Mutations in a nanobody designed against a Hyalangium response regulator

The target is a response regulator from Hyalangium, possibly a single domain of the full protein. The site spans helices and neighbouring loops, where hydrophobic side chains lie among glutamates. The binder is a 118-residue nanobody. All structures and binding effects described here come from computation, not experiment.

Target sequence: MSGMSRTVLILEDDADIRAALSALLDDAGMTVAAAAHGLAGLELLERIDTPCLIFLDWLMPVMSGREFLECLRASPRTCTVPVVVMTAGESEPPPGIAAFLRKPFGISQVHELLARYCDRGHGESPWTDA

Starting nanobody sequence: QVQLQESGGGLVQPGGSLRLSCAASGSVSLDYFAGWYRQVPGKERELVATISRSGATYFADSARGRFTISRGNAKNTVYLQMNNLKPEDTAVYYCWSYSGAGSLRFTWGQGTQVTVSS

A model of the two together, with the target as the first chain:
């Protein structure tokens, strides 16, 4: 699968959360790209390998998580990339996402998502019969 | 060829005003996401303002309260009204669009110089 990548994209406007999640993912062996809002995220996507997973803050300035997700699904290159939506509030999950994480969330939750969506090069794909 | 064309830059005294215009042609439009960046040579560019598909706006802290962004009636023009200009607003201002039939992509303008000095 020539399109598979160990790149993870993080979109998170809180600098402390963004830095902590980046460090966790880097320690897990991922190539990390991170941005503070959706517009910067879209610009990064034009310059990086297609991510295996995107962590998406639902409420962001400049371009909201909903607006970013709409753009992501409108492009053939990214329309199938798994998205984990992160939120502090009582928002309902949007359709078509891989997971919905309420802040604060733990290291084990992140590791489980990486194993599910980014560990395809080390074992059998979980999507062998689609 | 499809282009974004900025105009309205120039030399102005501190406290003055300028109105920047951005016009789209060809397959590029300004009716989805559009906005303005600025760049001082040798420094990283700074996002100044955005306008979303719905007309919602965002401004960098350095611009908030002094600048406004709007679309023209035909949705192929975007304006940046810059009031109470300061020397630190001196930069090249670039219009950008995130748009496109079939597949969304960024398009960047040529840039227009704004210089604020006494």
């Amino acid at each position: 699968m020539s399109g598979m990548s160990r790149t993870v994209l993080i979109l998170e406007d809180d600098a402390d959360i963004r830095a902590a999640l980046s460090a966790l993912l880097d320690d897990a062996g991922m190539t990390v790209a991170a941005a503070a809002h959706g517009l910067a995220g879209l610009e990064l996507l034009e310059r990086i390998d297609t991510p295996c997973l995107i962590f998406l803050d639902w409420l962001m300035p400049v371009m909201s998580g909903r607006e970013f997700l709409e753009c992501l699904r409108a492009s053939p290159r990214t329309c199938t990339v798994p998205v984990v939506v992160m939120t502090a509030g009582e928002s309902e999950p949007p359709p078509g996402i891989a997971a919905f994480l309420r802040k604060p969330f733990g290291i084990s939750q992140v590791h489980e998502l990486l194993a599910r969506y980014c560990d395809r090069g080390h074992g059998e794909s979980p999507w062998t019969d689609a | 060829q499809v282009q974004l064309q900025e105009s309205g830059g120039g030399l102005v005294q501190p406290g003055g005003s300028l109105r920047l215009s951005c016009a789209a042609s060809g397959s590029v439009s300004l009716d989805y996401f559009a906005g303005w960046y600025r760049q001082v040579p040798g420094k990283e560019r700074e996002l100044v303002a955005t306008i979303s598909r719905s007309g919602a706006t965002y401004f960098a802290d350095s611009a908030r309260g002094r600048f406004t962004i709007s679309r023209g009636n035909a949705k192929n023009t975007v304006y940046l009204q810059m009031n109470n200009l300061k020397p630190e607003d001196t930069a090249v201002y670039y219009c950008w669009s995130y748009s496109g039939a079939g597949s969304l992509r960024f398009t960047w303008g040529q840039g227009t110089q704004v210089t604020v000095s006494s």

Numbering is sequential along each chain, with no antibody scheme applied. Mutations are always in the binder, and the starting design is the first running best.

In the starting model, the binder's CDR3 lays Trp96 on target Leu39, Tyr98 on Leu42 and Cys71, and Phe106 across Leu39, Leu42, Glu43 and Glu46. From CDR1, Tyr32 meets target Cys71 and Phe33 meets Met63 and Glu67. Binder Arg45 and Arg53 form salt bridges with target Glu43 and Glu70, respectively.

Step 1. The binder bearing T50K, L104I and R105S is predicted to stick to the target far worse than the running best. Before mutation, Thr50 in CDR2 grazes target Leu39 and Val62, while in CDR3 Leu104 rests on target Cys71 and Arg105 brushes Glu46. The variant has no reliable placement on the target, and no single mutation can be blamed from this step alone.

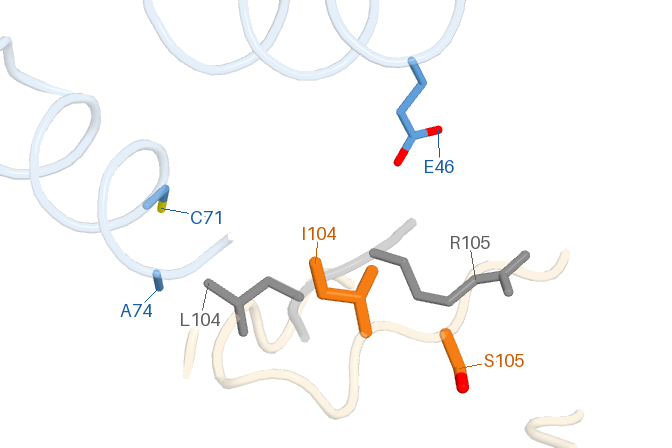
Overlay of L104I and R105S near target Glu46, Cys71 and Ala74, with old side chains gray, new ones orange and target residues blue. In every panel, a dashed line is a polar contact in that particular model; only those that persist from model to model count as bonds in the text.

Step 2. If the binder takes on T50K alone, its engagement with the target will likely be impaired. A small polar side chain at the edge of target Leu39 and Val62 becomes long and positively charged. The resulting model is too uncertain to show where the lysine goes.

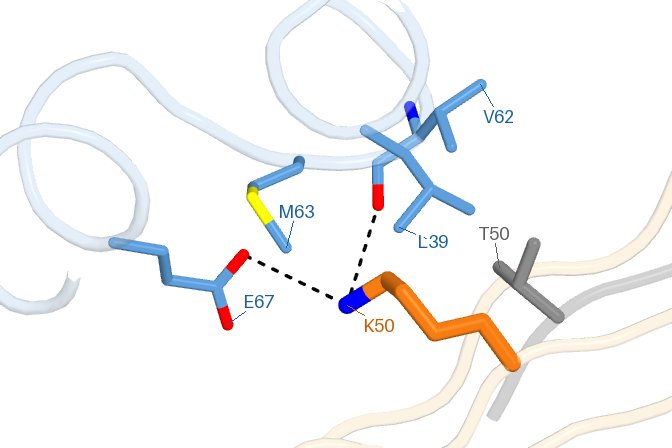
T50K beside target Leu39, Val62, Met63 and Glu67.

Step 3. The L104I variant is predicted to bind the target far worse. Isoleucine is as hydrophobic as leucine but branches closer to the backbone, which might disturb the contact with target Cys71 in this version of CDR3. No trustworthy pose is available to check this.

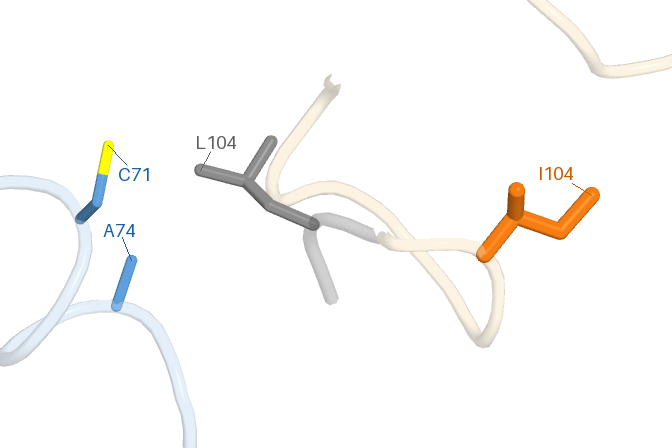
Overlay of L104I near target Cys71 and Ala74.

Step 4. The binder bearing T50D is expected to stick far worse than the running best, and its position on the target is unresolved. Aspartate brings a negative charge beside hydrophobic target Leu39 and Val62, with Glu67 nearby, plausibly a poor match on both grounds. The starting design remains the running best.

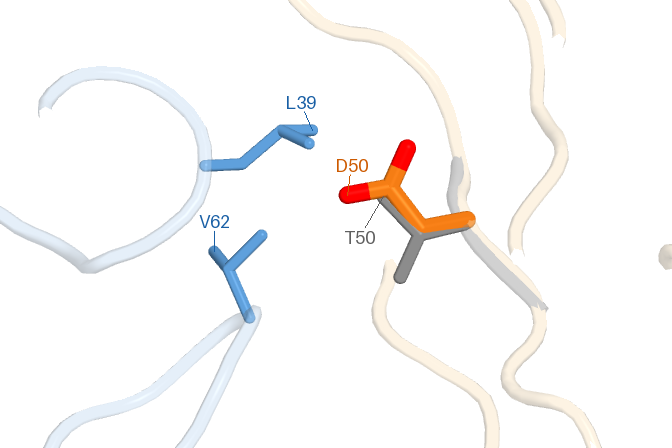
Overlay of T50D near target Leu39 and Val62.

Step 5. If the binder takes on G100P, A101Y and L104I, all in CDR3, its engagement will likely be enhanced. Gly100 and Ala101 make no lasting contact, whereas Pro100 lies against target Cys71, Ala74 and Ser75, and Tyr101 covers Ala74. Ile104 gives up the leucine's contact with Cys71. Elsewhere, binder Tyr37 gains a hydrogen bond to target Glu43, binder Leu47 reaches target Leu39, and Arg105 forms a salt bridge with target Glu46, which loses its hydrogen bond to the Phe106 backbone.

Proline may stiffen the loop while the two new rings add packing surface, although the mutations cannot be credited separately. L104I, damaging alone, is at least tolerated in this company. All three are carried forward.

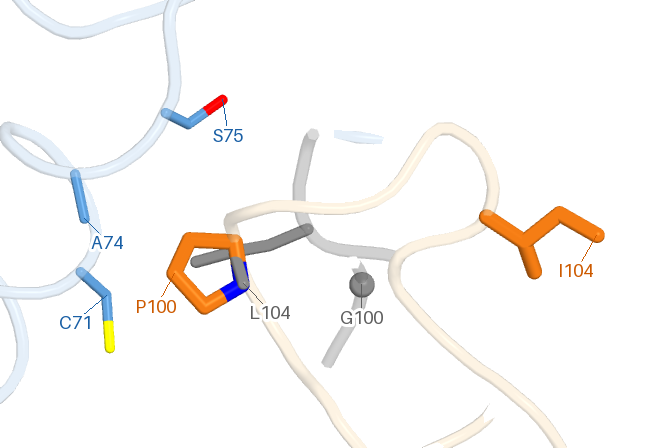
Overlay of G100P and L104I near target Cys71, Ala74 and Ser75.

Step 6. The variant with Y98L, Y101G and I104L is predicted to bind far worse. It removes the aromatic ring of Tyr98 from target Leu42 and Cys71 and that of Tyr101 from Ala74, while restoring leucine at a position that now has no stable contact. The lost ring surface is a plausible cause, but the variant yields no dependable pose.

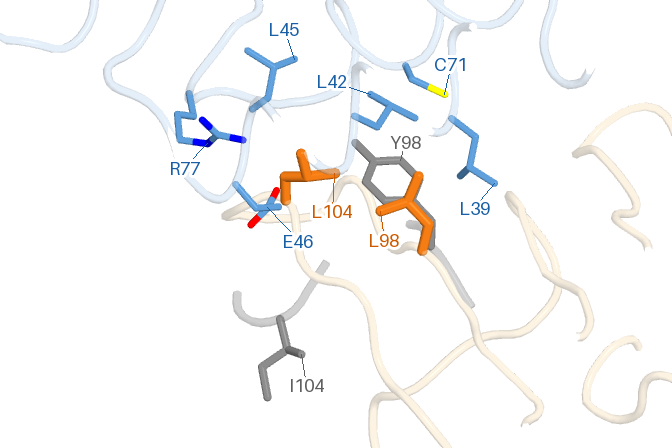
Overlay of I104L and Y98L near target Leu39, Leu42, Leu45, Glu46, Cys71 and Arg77.

Step 7. The binder bearing P100N is expected to stick far worse than the running best. A rigid, nonpolar ring against target Cys71, Ala74 and Ser75 gives way to a flexible, polar residue, and the complex can no longer be modelled with confidence. This single change suggests that Pro100 matters, through packing, loop shape or both.

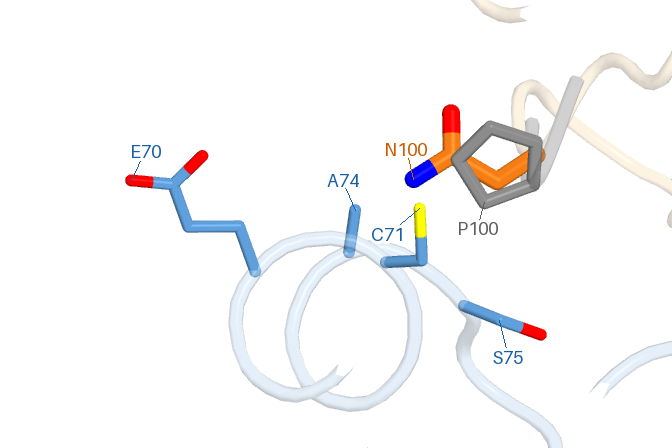
Overlay of P100N near target Glu70, Cys71, Ala74 and Ser75.

Step 8. If the binder takes on F33L and T50K, its engagement will likely be enhanced. In CDR1, Phe33 touches target Met63, Glu67 and Cys71, and the smaller Leu33 keeps only Met63. Where Thr50 makes glancing contact, Lys50 extends along target Val62 and Met63, donates a hydrogen bond to the Val62 backbone and forms a salt bridge with Glu67.

Lysine suits this spot, with a hydrocarbon stem for the nonpolar residues and a charged tip for the glutamate. Yet T50K alone is unfavorable in step 2, so its value appears to depend on context. Leu33 may make room for it, or the altered CDR3 may position it better. Both mutations join the running best.

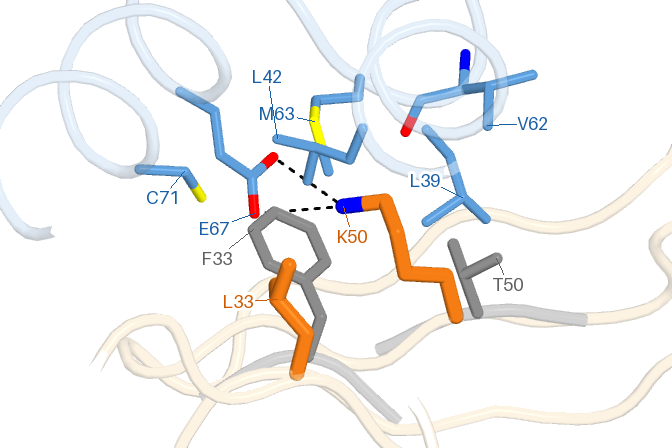
F33L and T50K among target Leu39, Leu42, Val62, Met63, Glu67 and Cys71.

Step 9. The W96M variant is predicted to bind the target better. Methionine keeps the tryptophan's contact with target Leu39, and this slimmer, more flexible CDR3 side chain may fit there more easily. However, binder Leu33 loses its contact with target Met63, binder Arg45 its salt bridge to Glu43, and binder Ser52 its hydrogen bond to Glu67, so the contacts alone do not explain the gain. W96M is carried forward.

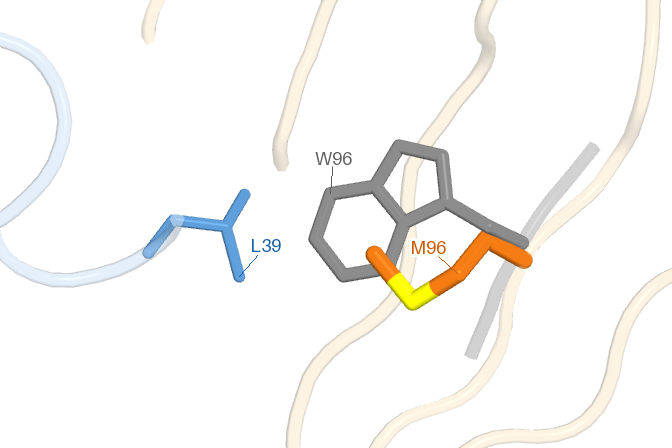
W96M beside target Leu39.

Step 10. The binder bearing Y98M and R105S is expected to stick far worse than the running best. The pair removes both the ring on target Leu42 and Cys71 and the positive charge paired with target Glu46. No credible pose emerges to show which loss matters more.

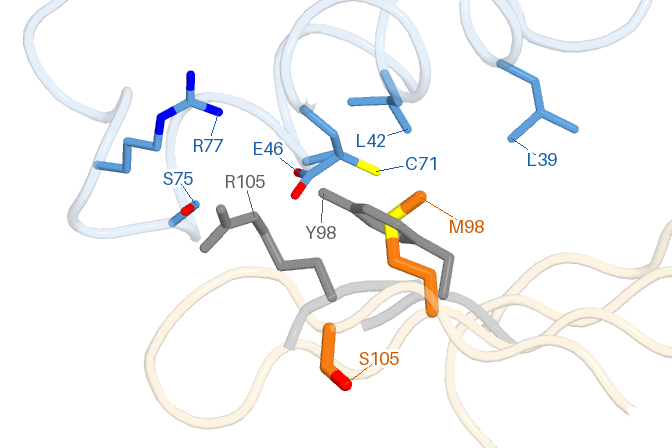
Overlay of Y98M and R105S near target Leu39, Leu42, Glu46, Cys71, Ser75 and Arg77.

Step 11. If the binder takes on A56S, S103G and R105S, its engagement will likely be impaired. Position 56 in CDR2 and position 103 in CDR3 hold no steady contact before or after. Ser105 offers target Glu46 a hydrogen bond in place of arginine's packing and salt bridge. Pro100 also loses a backbone hydrogen bond to target Ser75, and Tyr101 leaves Ala74, suggesting a shift in the loop.

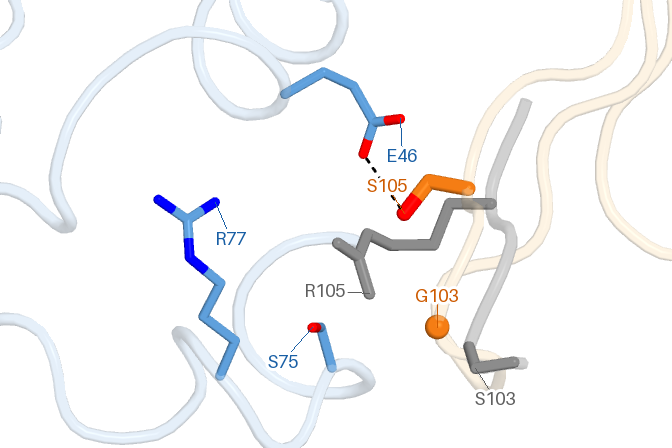
R105S and S103G near target Glu46, Ser75 and Arg77.

Step 12. The variant with S52R, Y58M and Y98F is predicted to bind far worse. In CDR2, a bulky arginine replaces a serine that only skims target Glu67, and methionine replaces the ring on target Val62. Position 98 keeps its ring but loses its hydroxyl. An arginine near a glutamate looks attractive, but this combination has no settled pose, and the cause remains open.

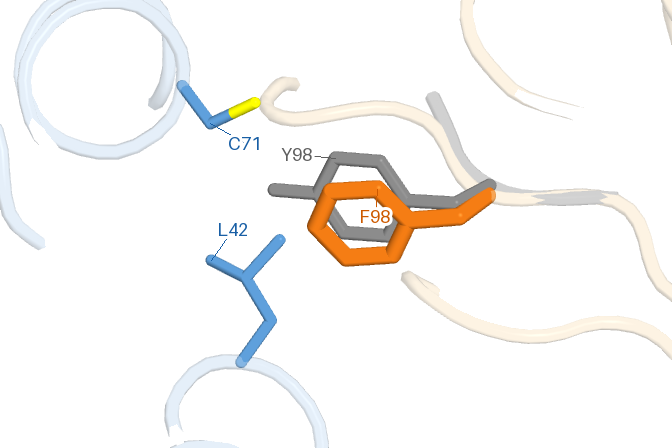
Overlay of Y98F near target Leu42 and Cys71.

Step 13. The binder bearing Y98M alone is expected to stick worse than the running best. Methionine retains target Cys71 but loses Leu42. Binder Ile104 picks up target Leu42 and Ser75, and the Phe106 backbone regains its hydrogen bond to Glu46, but Met96 leaves Leu39 and Arg105 disengages from Glu46. Tyrosine thus seems both to span Leu42 and Cys71 and to keep its CDR3 neighbours in place.

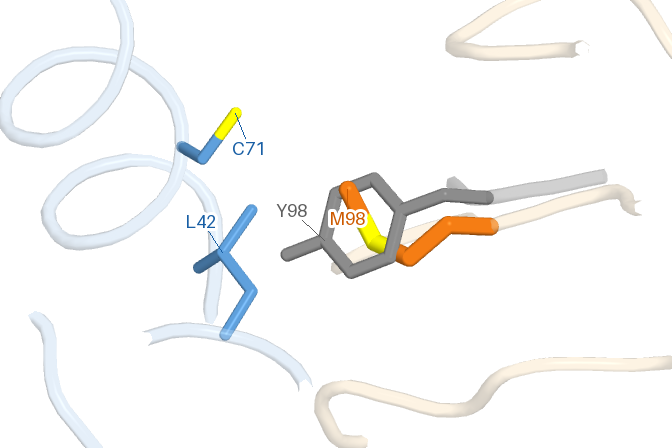
Y98M beside target Leu42 and Cys71.

Step 14. If the binder takes on R105S alone, its engagement will likely be impaired. Serine again trades the packing and salt bridge at target Glu46 for a hydrogen bond, and Tyr101 again leaves Ala74. Arginine's pairing with Glu46 appears to outweigh any repulsion from nearby target Arg77. This mutation could by itself account for the decline in step 11.

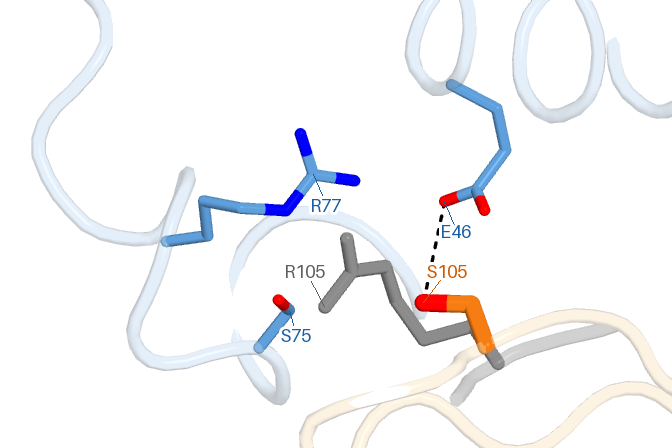
R105S near target Glu46, Ser75 and Arg77.

Step 15. The variant with K50L and F106R is predicted to bind far worse, with no well-defined pose. Leucine cannot make the lysine's bonds to target Glu67 and the Val62 backbone. Arginine at 106 could in principle pair with target Glu43 or Glu46, but it puts a charge where a ring covers Leu39 and Leu42. Either change could be responsible.

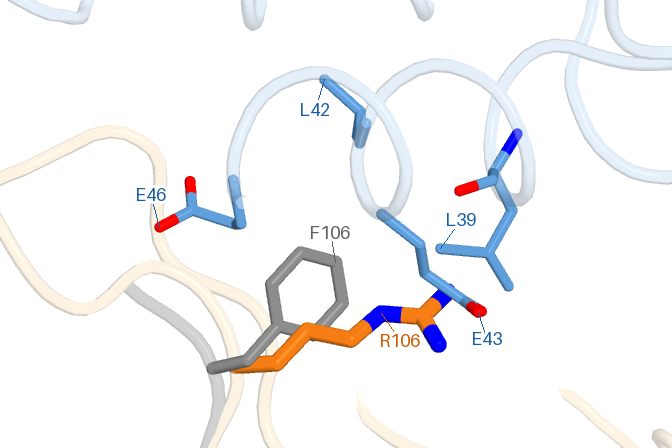
Overlay of F106R near target Leu39, Leu42, Glu43 and Glu46.

Step 16. The binder bearing R105F is expected to stick far worse than the running best. Phenylalanine offers bulk but neither a charge nor a hydrogen bond to target Glu46, which may be why it fares worse than serine. The new contacts are unknown because the placement is uncertain.

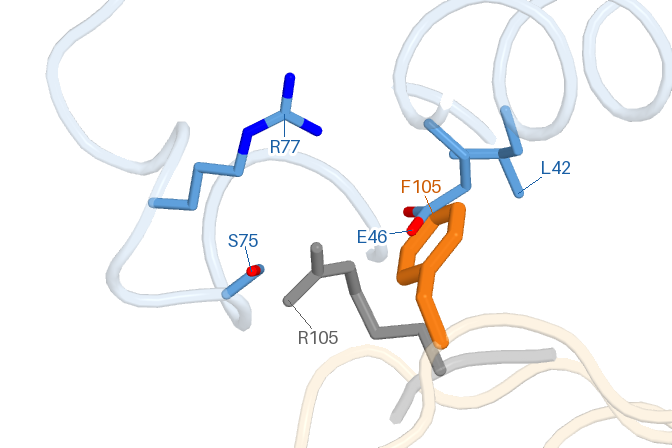
Overlay of R105F near target Leu42, Glu46, Ser75 and Arg77.

Step 17. If the binder takes on K50L and Y98F, its engagement will likely be severely impaired. Leu50 touches target Leu39, abandoning the lysine's interactions with Val62, Met63 and Glu67. Phe98 preserves the packing on target Leu42 and Cys71, while Pro100 exchanges Ser75 for Cys71. The contacts point to the loss of lysine, though a role for the tyrosine hydroxyl cannot be excluded.

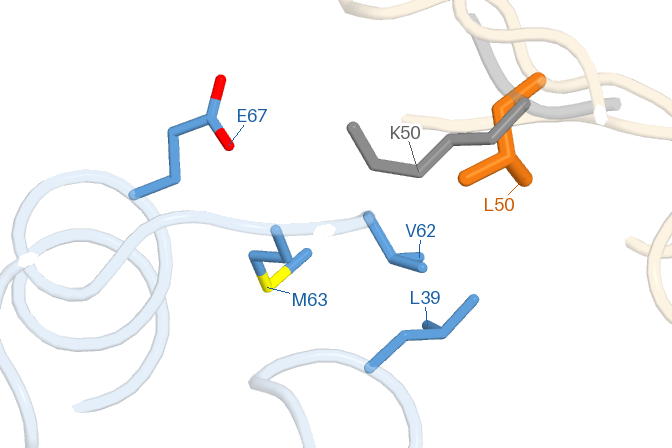
K50L near target Leu39, Val62, Met63 and Glu67.

The best design overall is that of step 9, carrying F33L, T50K, W96M, G100P, A101Y and L104I. It has a confidently modelled interface and is predicted to bind far better than the start.

Final nanobody sequence: QVQLQESGGGLVQPGGSLRLSCAASGSVSLDYLAGWYRQVPGKERELVAKISRSGATYFADSARGRFTISRGNAKNTVYLQMNNLKPEDTAVYYCMSYSPYGSIRFTWGQGTQVTVSS

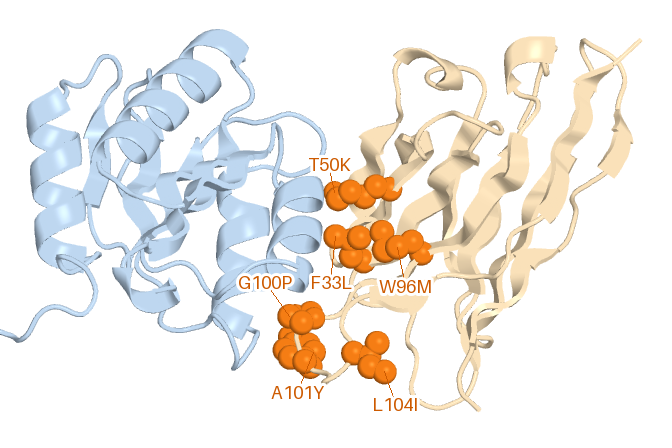
The final complex, with the target pale blue, the binder pale orange and side chains that differ from the start as orange spheres.

For this target, the predictions favor hydrophobic packing bordered by well-placed positive charges. Target Leu39, Leu42 and Cys71 are covered by aromatic rings at binder positions 32, 98 and 106, together with Leu47 and Met96, the last preferred over tryptophan. Proline at 100 and tyrosine at 101 extend the interface to target Ala74 and Ser75, while binder Tyr58 rests on Val62 and binder Tyr37 hydrogen bonds to Glu43. Target Glu46 is best served by arginine at 105, and Glu67 by lysine at 50, so far only alongside Leu33 and the altered CDR3.

The predictions disfavor aspartate at 50, methionine at 98, asparagine at 100, and serine or phenylalanine at 105. Leucine at 50, leucine or phenylalanine at 98, and arginine at 106 are also suspect, though tested only in combinations. As T50K and L104I show, a mutation that scores poorly alone can still belong in a favored design once other positions change.